# Substitutions in a nanobody against NsrR

The target is the HTH-type transcriptional repressor NsrR from Eubacteriales.

Target sequence: MLITRRSDYAMRICRVLHDGKVHNVREICQAEEIPKAFAYKILRELEMAGLVKSERGNQGGYYLNRPLSELTLYDVVNITEDDLAILHCMKEECNRNPDSMPCKVHQEIERIQNILIDELKKKTIEEILD

Starting nanobody, numbered sequentially along the chain: QVQLQESGGGLVQPGGSLRLSCAASGSISKFSSWGWYRQTPGNQRELVATINIIGRPEYADSLKGRFTISRENAENTVYLQMNSLKPEDTAIYYCKYERYYRKGGSRDYWGQGTQVTVSS

Predicted starting complex, target first:
């Protein structure tokens, strides 16, 4: 499934952080009803990708590294989903006759994949959350 | 197990332009940051530019928009476009790949460097 609970939780985290302030994990989880285990994992991934930063200390937490007006749904989904490609692991089929029926289906699925990616890039997260 | 190959350096006159490329091979993580650094003899490497998967470039303050870092959609190549080159830009330019780990920490990988010489 292309959009999972992980992407949903990541969008909820973005919503909490939209005010530009530092929020700890407890605040994020309470505000958006996110299980702590998911919140820690997703925040780490968002940090590694550079979407959020952490602030150390007793009153530390997380904040956005970029405004949501500069980020798209694609940016979030690409971080939180392991694989967006429909066609991964079809290497053996690509080595066959490219005009065969399996290769033609592969090409059509690739076309659809590209359309989906383009649609994910069309709106900013700020626009989606308004 | 990541190898970086810089290219695009050379000799150019003041005011000229060069485009550096850094091609990576091996297992590349999306949880990573790419950078360009430069070094003159007797000095430490200094940051030129960085870019992450979100695609937000960051630059050394002194470069003031003369240089542009970008990523290829394939994620395995990073570029540095250098415009309005000056003699003080003469240096060895290094590509850096920094991989982050889910449990914390990071690891740096460096290319071999490419020479840029700005001289009339």
């Amino acid at each position: 499934m292309l959009i999972t609970r992980r992407s949903d939780y990541a969008m909820r985290i973005c919503r909490v952080l939209h005010d530009g302030k530092v929020h700890n994990v407890r605040e994020i989880c309470q505000a958006e009803e996110i299980p702590k285990a998911f919140a820690y994992k997703i925040l780490r991934e968002l940090e590694m990708a550079g979407l959020v930063k952490s602030e150390r200390g007793n009153q530390g937490g997380y904040y956005l590294n970029r405004p949501l007006s500069e980020l798209t749904l694609y940016d979030v989904v690409n971080i939180t989903e392991d694989d967006l490609a429909i066609l991964h692991c079809m290497k053996e089929e690509c080595n066959r006759n490219p005009d065969s029926m399996p290769c033609k289906v592969h090409q059509e699925i690739e076309r659809i994949q590209n359309i989906l990616i383009d649609e994910l890039k069309k709106k900013t997260i700020e626009e989606i959350l308004d | 197990q990541v190898q970086l190959q810089e290219s695009g350096g050379g000799l150019v006159q003041p005011g000229g332009s060069l485009r550096l490329s850094c091609a990576a091979s091996g297992s590349i993580s999306k949880f990573s940051s790419w950078g360009w650094y430069r070094q003159t003899p007797g000095n430490q490497r200094e940051l030129v530019a960085t870019i992450n998967i979100i695609g937000r470039p960051e630059y050394a303050d002194s470069l003031k928009g003369r240089f542009t870092i970008s990523r290829e959609n394939a994620e395995n190549t990073v570029y540095l476009q250098m415009n309005s080159l000056k003699p003080e830009d003469t240096a060895i330019y290094y590509c850096k790949y920094e991989r982050y780990y889910r449990k914390g920490g990071s690891r740096d990988y460096w290319g071999q460097g490419t020479q840029v010489t700005v001289s009339s």

All structures and binding effects here come from computer prediction, with nothing measured in a lab.

## K30N/Y100L

Does K30N/Y100L damage the starting nanobody's interface? Yes, predicted binding suffers badly. In CDR1, K30 hydrogen-bonds to the target's backbone at N78, I79 and E81, while Y100 in CDR3 rests on the target's M48. The mutant cannot be placed reliably, perhaps because asparagine lacks lysine's reach, though leucine could share the blame. The starting design remains the current lead.

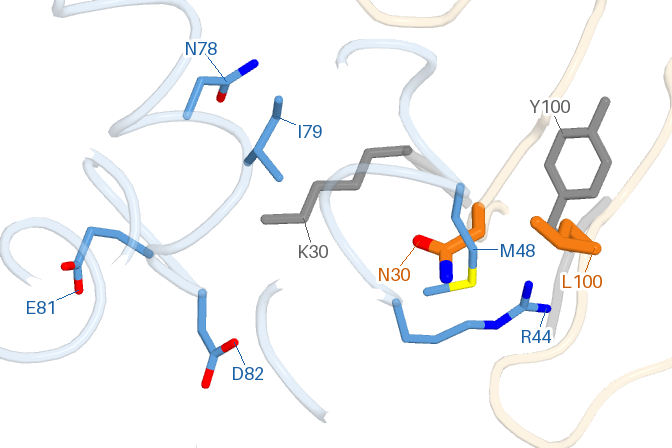
K30N/Y100L overlaid on the earlier pose near target M48, N78, I79 and E81, with old side chains gray, new ones orange and target residues blue. Throughout, dashed lines are the polar contacts of just the one model drawn; some don't hold up in repeat predictions, and the text doesn't count them.

## K30R/R99E

Does K30R/R99E weaken or strengthen binding? It weakens predicted binding sharply, leaving no dependable structure. Arginine keeps K30's charge, but its broad tip may fit the target's backbone oxygens poorly. The nanobody's R99 has no consistent target contact, although reversing its charge could still matter.

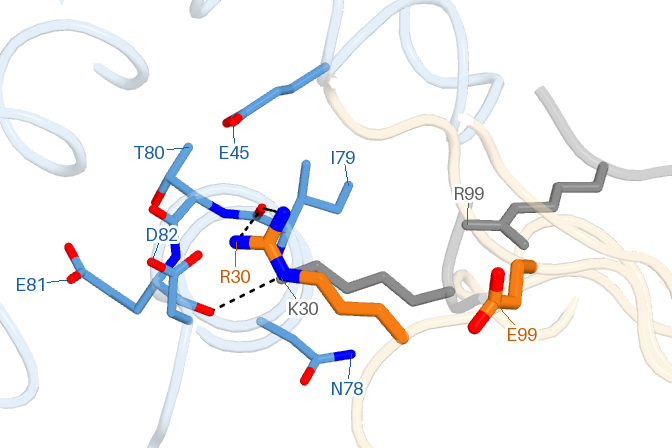
K30R/R99E near target N78, I79, E81 and D82.

## I53L/R56F

What verdict describes the predicted effect of I53L/R56F? Improvement. In CDR2, L53 keeps isoleucine's contact with the target's A49, and both L53 and neighboring I54 gain backbone hydrogen bonds to it, while I54 lets go of the target's R66.

The old R56 forms a salt bridge with target E70 but sits beside positively charged R66. F56 trades that bridge for contact with R66 and L71, plausibly relieving repulsion. Either substitution could drive the gain, and both enter the current lead.

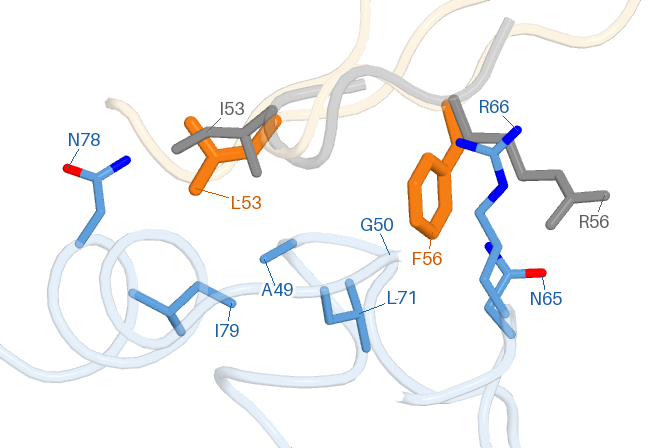
I53L/R56F near target A49, R66 and L71.

## I54M/G104Y

What does I54M/G104Y do to the interaction? It loosens it greatly in the prediction, and no trustworthy pose emerges. I54 nestles against the target's G50, L51 and I79, a nonpolar patch that may suit flexible methionine less well. In CDR3, G104 only grazes target R44, and tyrosine there could crowd the loop.

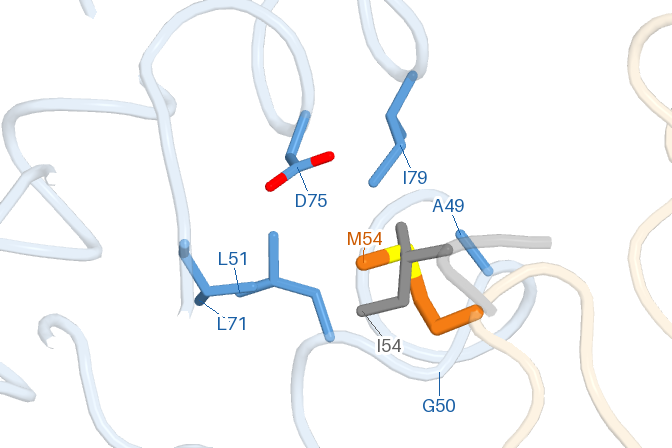
I54M near target G50, L51 and I79.

## Y101F/R102G

Would the nanobody bind better or worse after Y101F/R102G? Neither, it should be similar. F101 retains the hydrogen bond to target R44, which uses the nanobody's backbone and needs no hydroxyl. Glycine gives up R102's salt bridges to target E45 and D82, but also removes a positive charge near target R6, so the effects may cancel. The current lead stays.

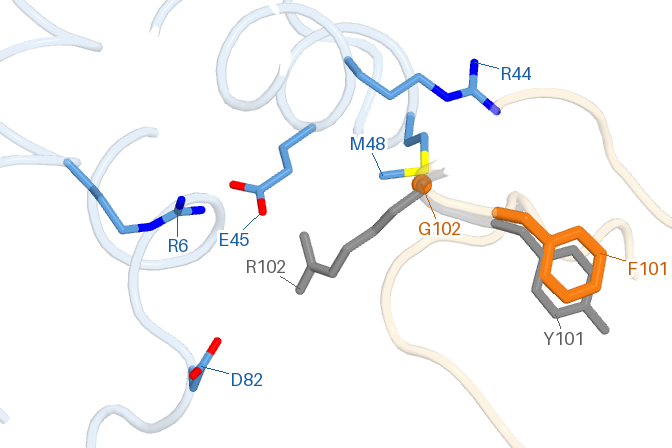
Y101F/R102G near target R6, R44, E45 and D82.

## K30V/L53M

Is it true that K30V/L53M strengthens binding? No, predicted binding gets much weaker. Valine cannot make K30's side-chain hydrogen bonds and merely brushes the target's N78. M53 spreads across target A49, N78 and I79 but loses its backbone bond to A49, as does I54. The added nonpolar contact seems a poor trade for those bonds.

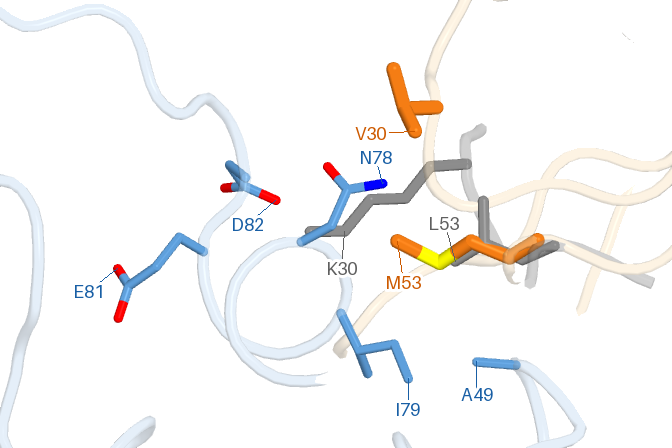
K30V/L53M near target A49, N78, I79 and E81.

## K30L/L53N

Does K30L/L53N harm the interface? Yes, binding likely suffers severely, with no reliable placement predicted. Leucine removes the amine that bonds to the target's backbone, and asparagine brings a polar group to the spot facing the target's nonpolar A49. Either could be costly.

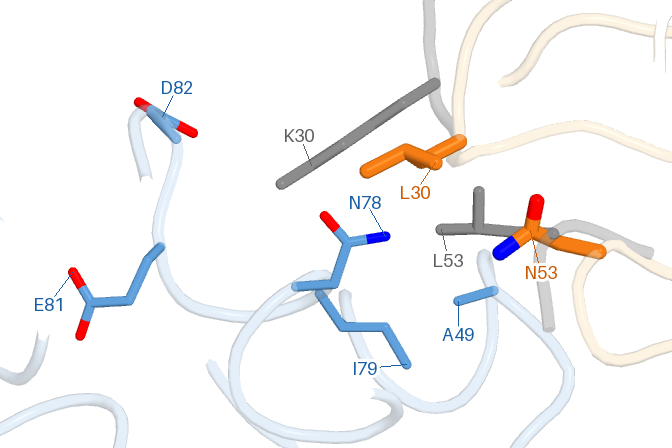
K30L/L53N near target A49, N78, I79 and E81.

## K30S/I54L

Does K30S/I54L strengthen or weaken binding? It weakens it greatly in the model, leaving the pose uncertain. Serine is probably too short to replace K30's hydrogen bonds. Leucine keeps I54's greasy character but branches differently, and its own effect beside target L51 and I79 cannot be separated out.

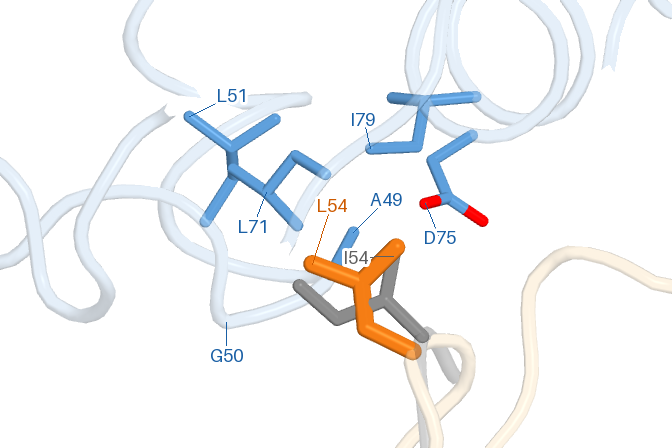
I54L near target G50, L51 and I79.

## I54P/Y101R

What is expected from I54P/Y101R? Decline, and a steep one. Proline keeps contact with target L51 but loses G50, I79 and the backbone bond to A49, consistent with its lack of an amide hydrogen. Neighboring N52 and L53 also stop leaning on A49. R101 preserves the backbone bond to target R44, which points toward proline as the cause without proving it.

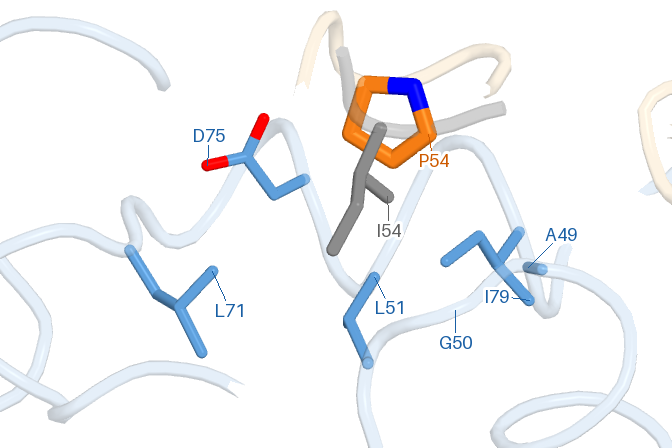
I54P near target A49, G50, L51 and I79.

## S32N/R102Y

What does S32N/R102Y do to the interaction? It is predicted to tighten it. Position 32 in CDR1 has no consistent target contact before or after. Replacing R102's salt bridges, Y102 lies against target K41, E45 and M48, hydrogen-bonds to E45 and bonds to R44 through its backbone.

A neutral ring plausibly suits this mixed-charge helix and avoids repulsion from target R6, though N32 could help indirectly. Both substitutions join the current lead.

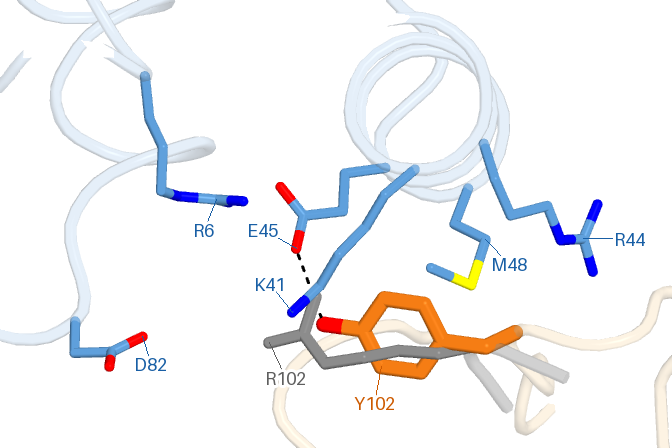
R102Y near target R6, K41, R44, E45 and M48.

## L53I/F56L

Would binding be better or worse after L53I/F56L? Much worse, the model suggests, and it finds no convincing pose. In the current lead, L53 meets target A49 and F56 covers R66, E70 and L71. Isoleucine is compatible with a bound pose in the starting design, so losing the broad ring may matter more, but neither substitution is tested alone.

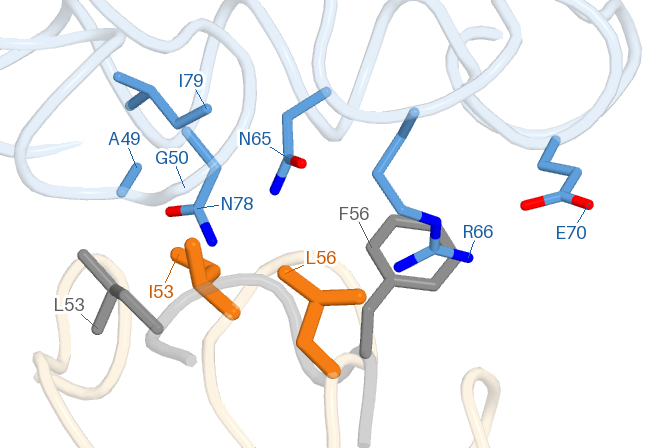
L53I/F56L near target A49, R66 and E70.

## K30S/I54Y

True or false: does K30S/I54Y strengthen binding? False; predicted binding falls steeply and the placement becomes unreliable. Serine again removes the long lysine that reaches the target's backbone, while tyrosine may be too bulky for I54's spot against target L51 and I79.

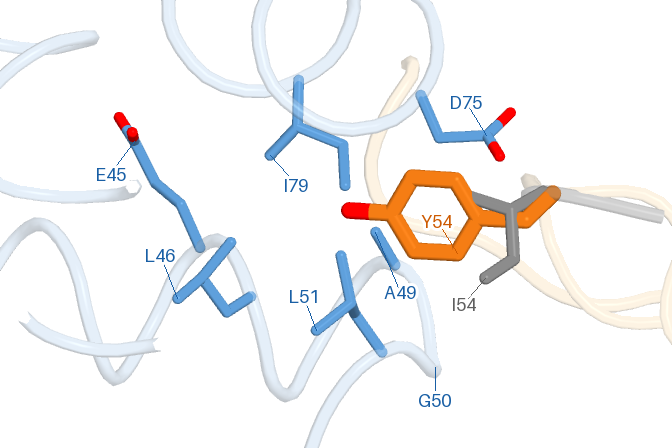
I54Y overlaid on the earlier pose near target A49, L51 and I79.

## Y102F/G105K

Does Y102F/G105K damage the interface? No, binding likely holds. F102 loses tyrosine's contacts with target E45 and M48, but lies against K41 and R44 and keeps its backbone bond to R44. Nearby in CDR3, K105 gives up glycine's backbone bond to R44. The lost bonds seem dispensable in this pairing, but with no clear gain the current lead stays.

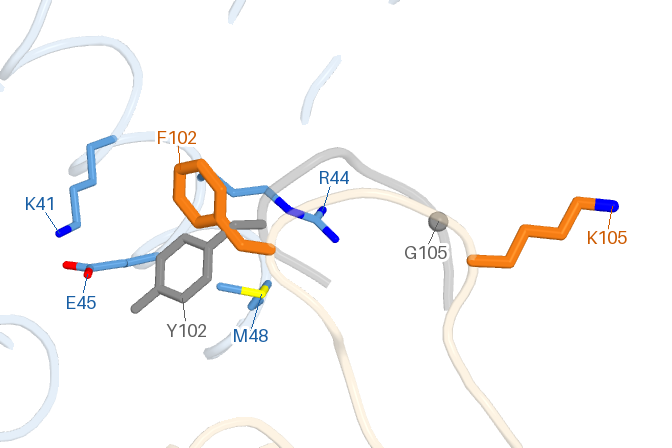
Y102F/G105K near target K41, R44, E45 and M48.

## L53V/F56R

Does L53V/F56R weaken or strengthen binding? It weakens predicted binding drastically, with no credible pose. Valine shortens the side chain facing target A49, and arginine returns a positive charge beside target R66. The starting design docks with R56, so repulsion alone is an incomplete explanation.

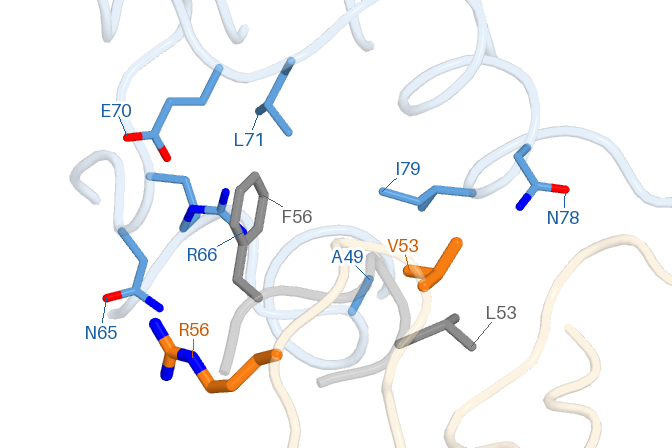
L53V/F56R near target A49, R66, E70 and L71.

## N52L/G104S

Which word sums up the prediction for N52L/G104S? Decline, by a wide margin. In CDR2, L52 touches target G50 just as asparagine does, while S104 loses glycine's faint contact with target R44. The whole nanobody shifts: despite new contacts elsewhere, F31 leaves target E45 and M48, and F56 leaves E70. The local contacts do not explain the shift, though altered loop shapes might.

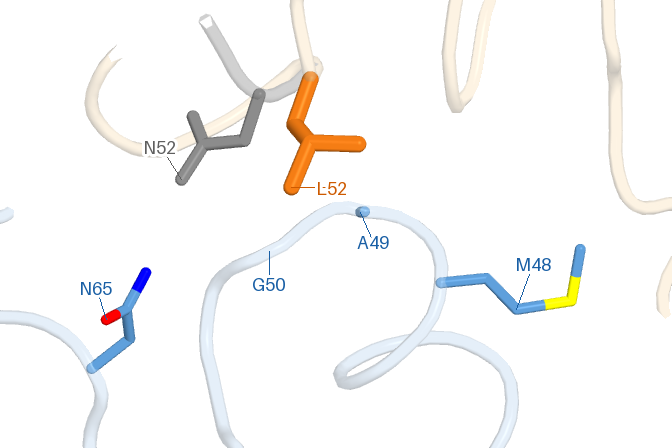
N52L near target M48, A49 and G50.

## What NsrR wants from a binder

The best design carries S32N/I53L/R56F/R102Y. It is predicted to bind far better than the start, with moderate confidence in its interface.

Final sequence: QVQLQESGGGLVQPGGSLRLSCAASGSISKFNSWGWYRQTPGNQRELVATINLIGFPEYADSLKGRFTISRENAENTVYLQMNSLKPEDTAIYYCKYERYYYKGGSRDYWGQGTQVTVSS

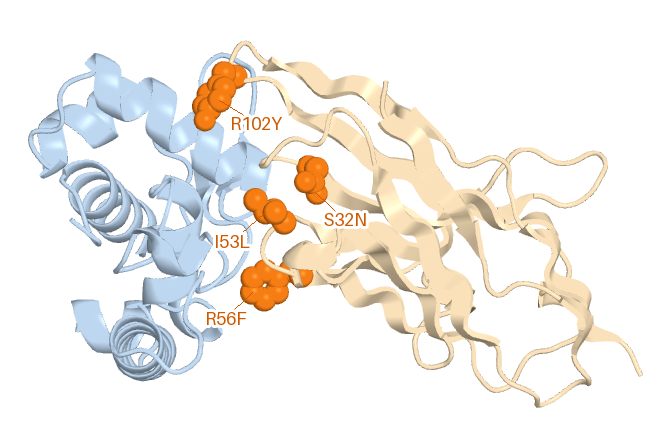
The final complex, with the target pale blue, the nanobody pale orange and substituted side chains as orange spheres.

The predictions favor lysine at nanobody position 30, reaching the target's backbone at N78, I79 and E81. Every mutant replacing it fares far worse, though each carries a second substitution. In CDR2 they favor N52 beside target G50, nonpolar L53 and I54 against A49, L51 and I79, and a neutral aromatic at 56 over R66, E70 and L71.

Along the target's helix from K41 to M48, the favored design places aromatic F31, Y100 and Y102. Phenylalanine appears acceptable at 101 and 102, where the backbone supplies the bonds to R44.

The predictions argue for caution with proline or other replacements at 54, with replacing G104, and with positive charges facing the target's R6 or R66, even when they offer a salt bridge.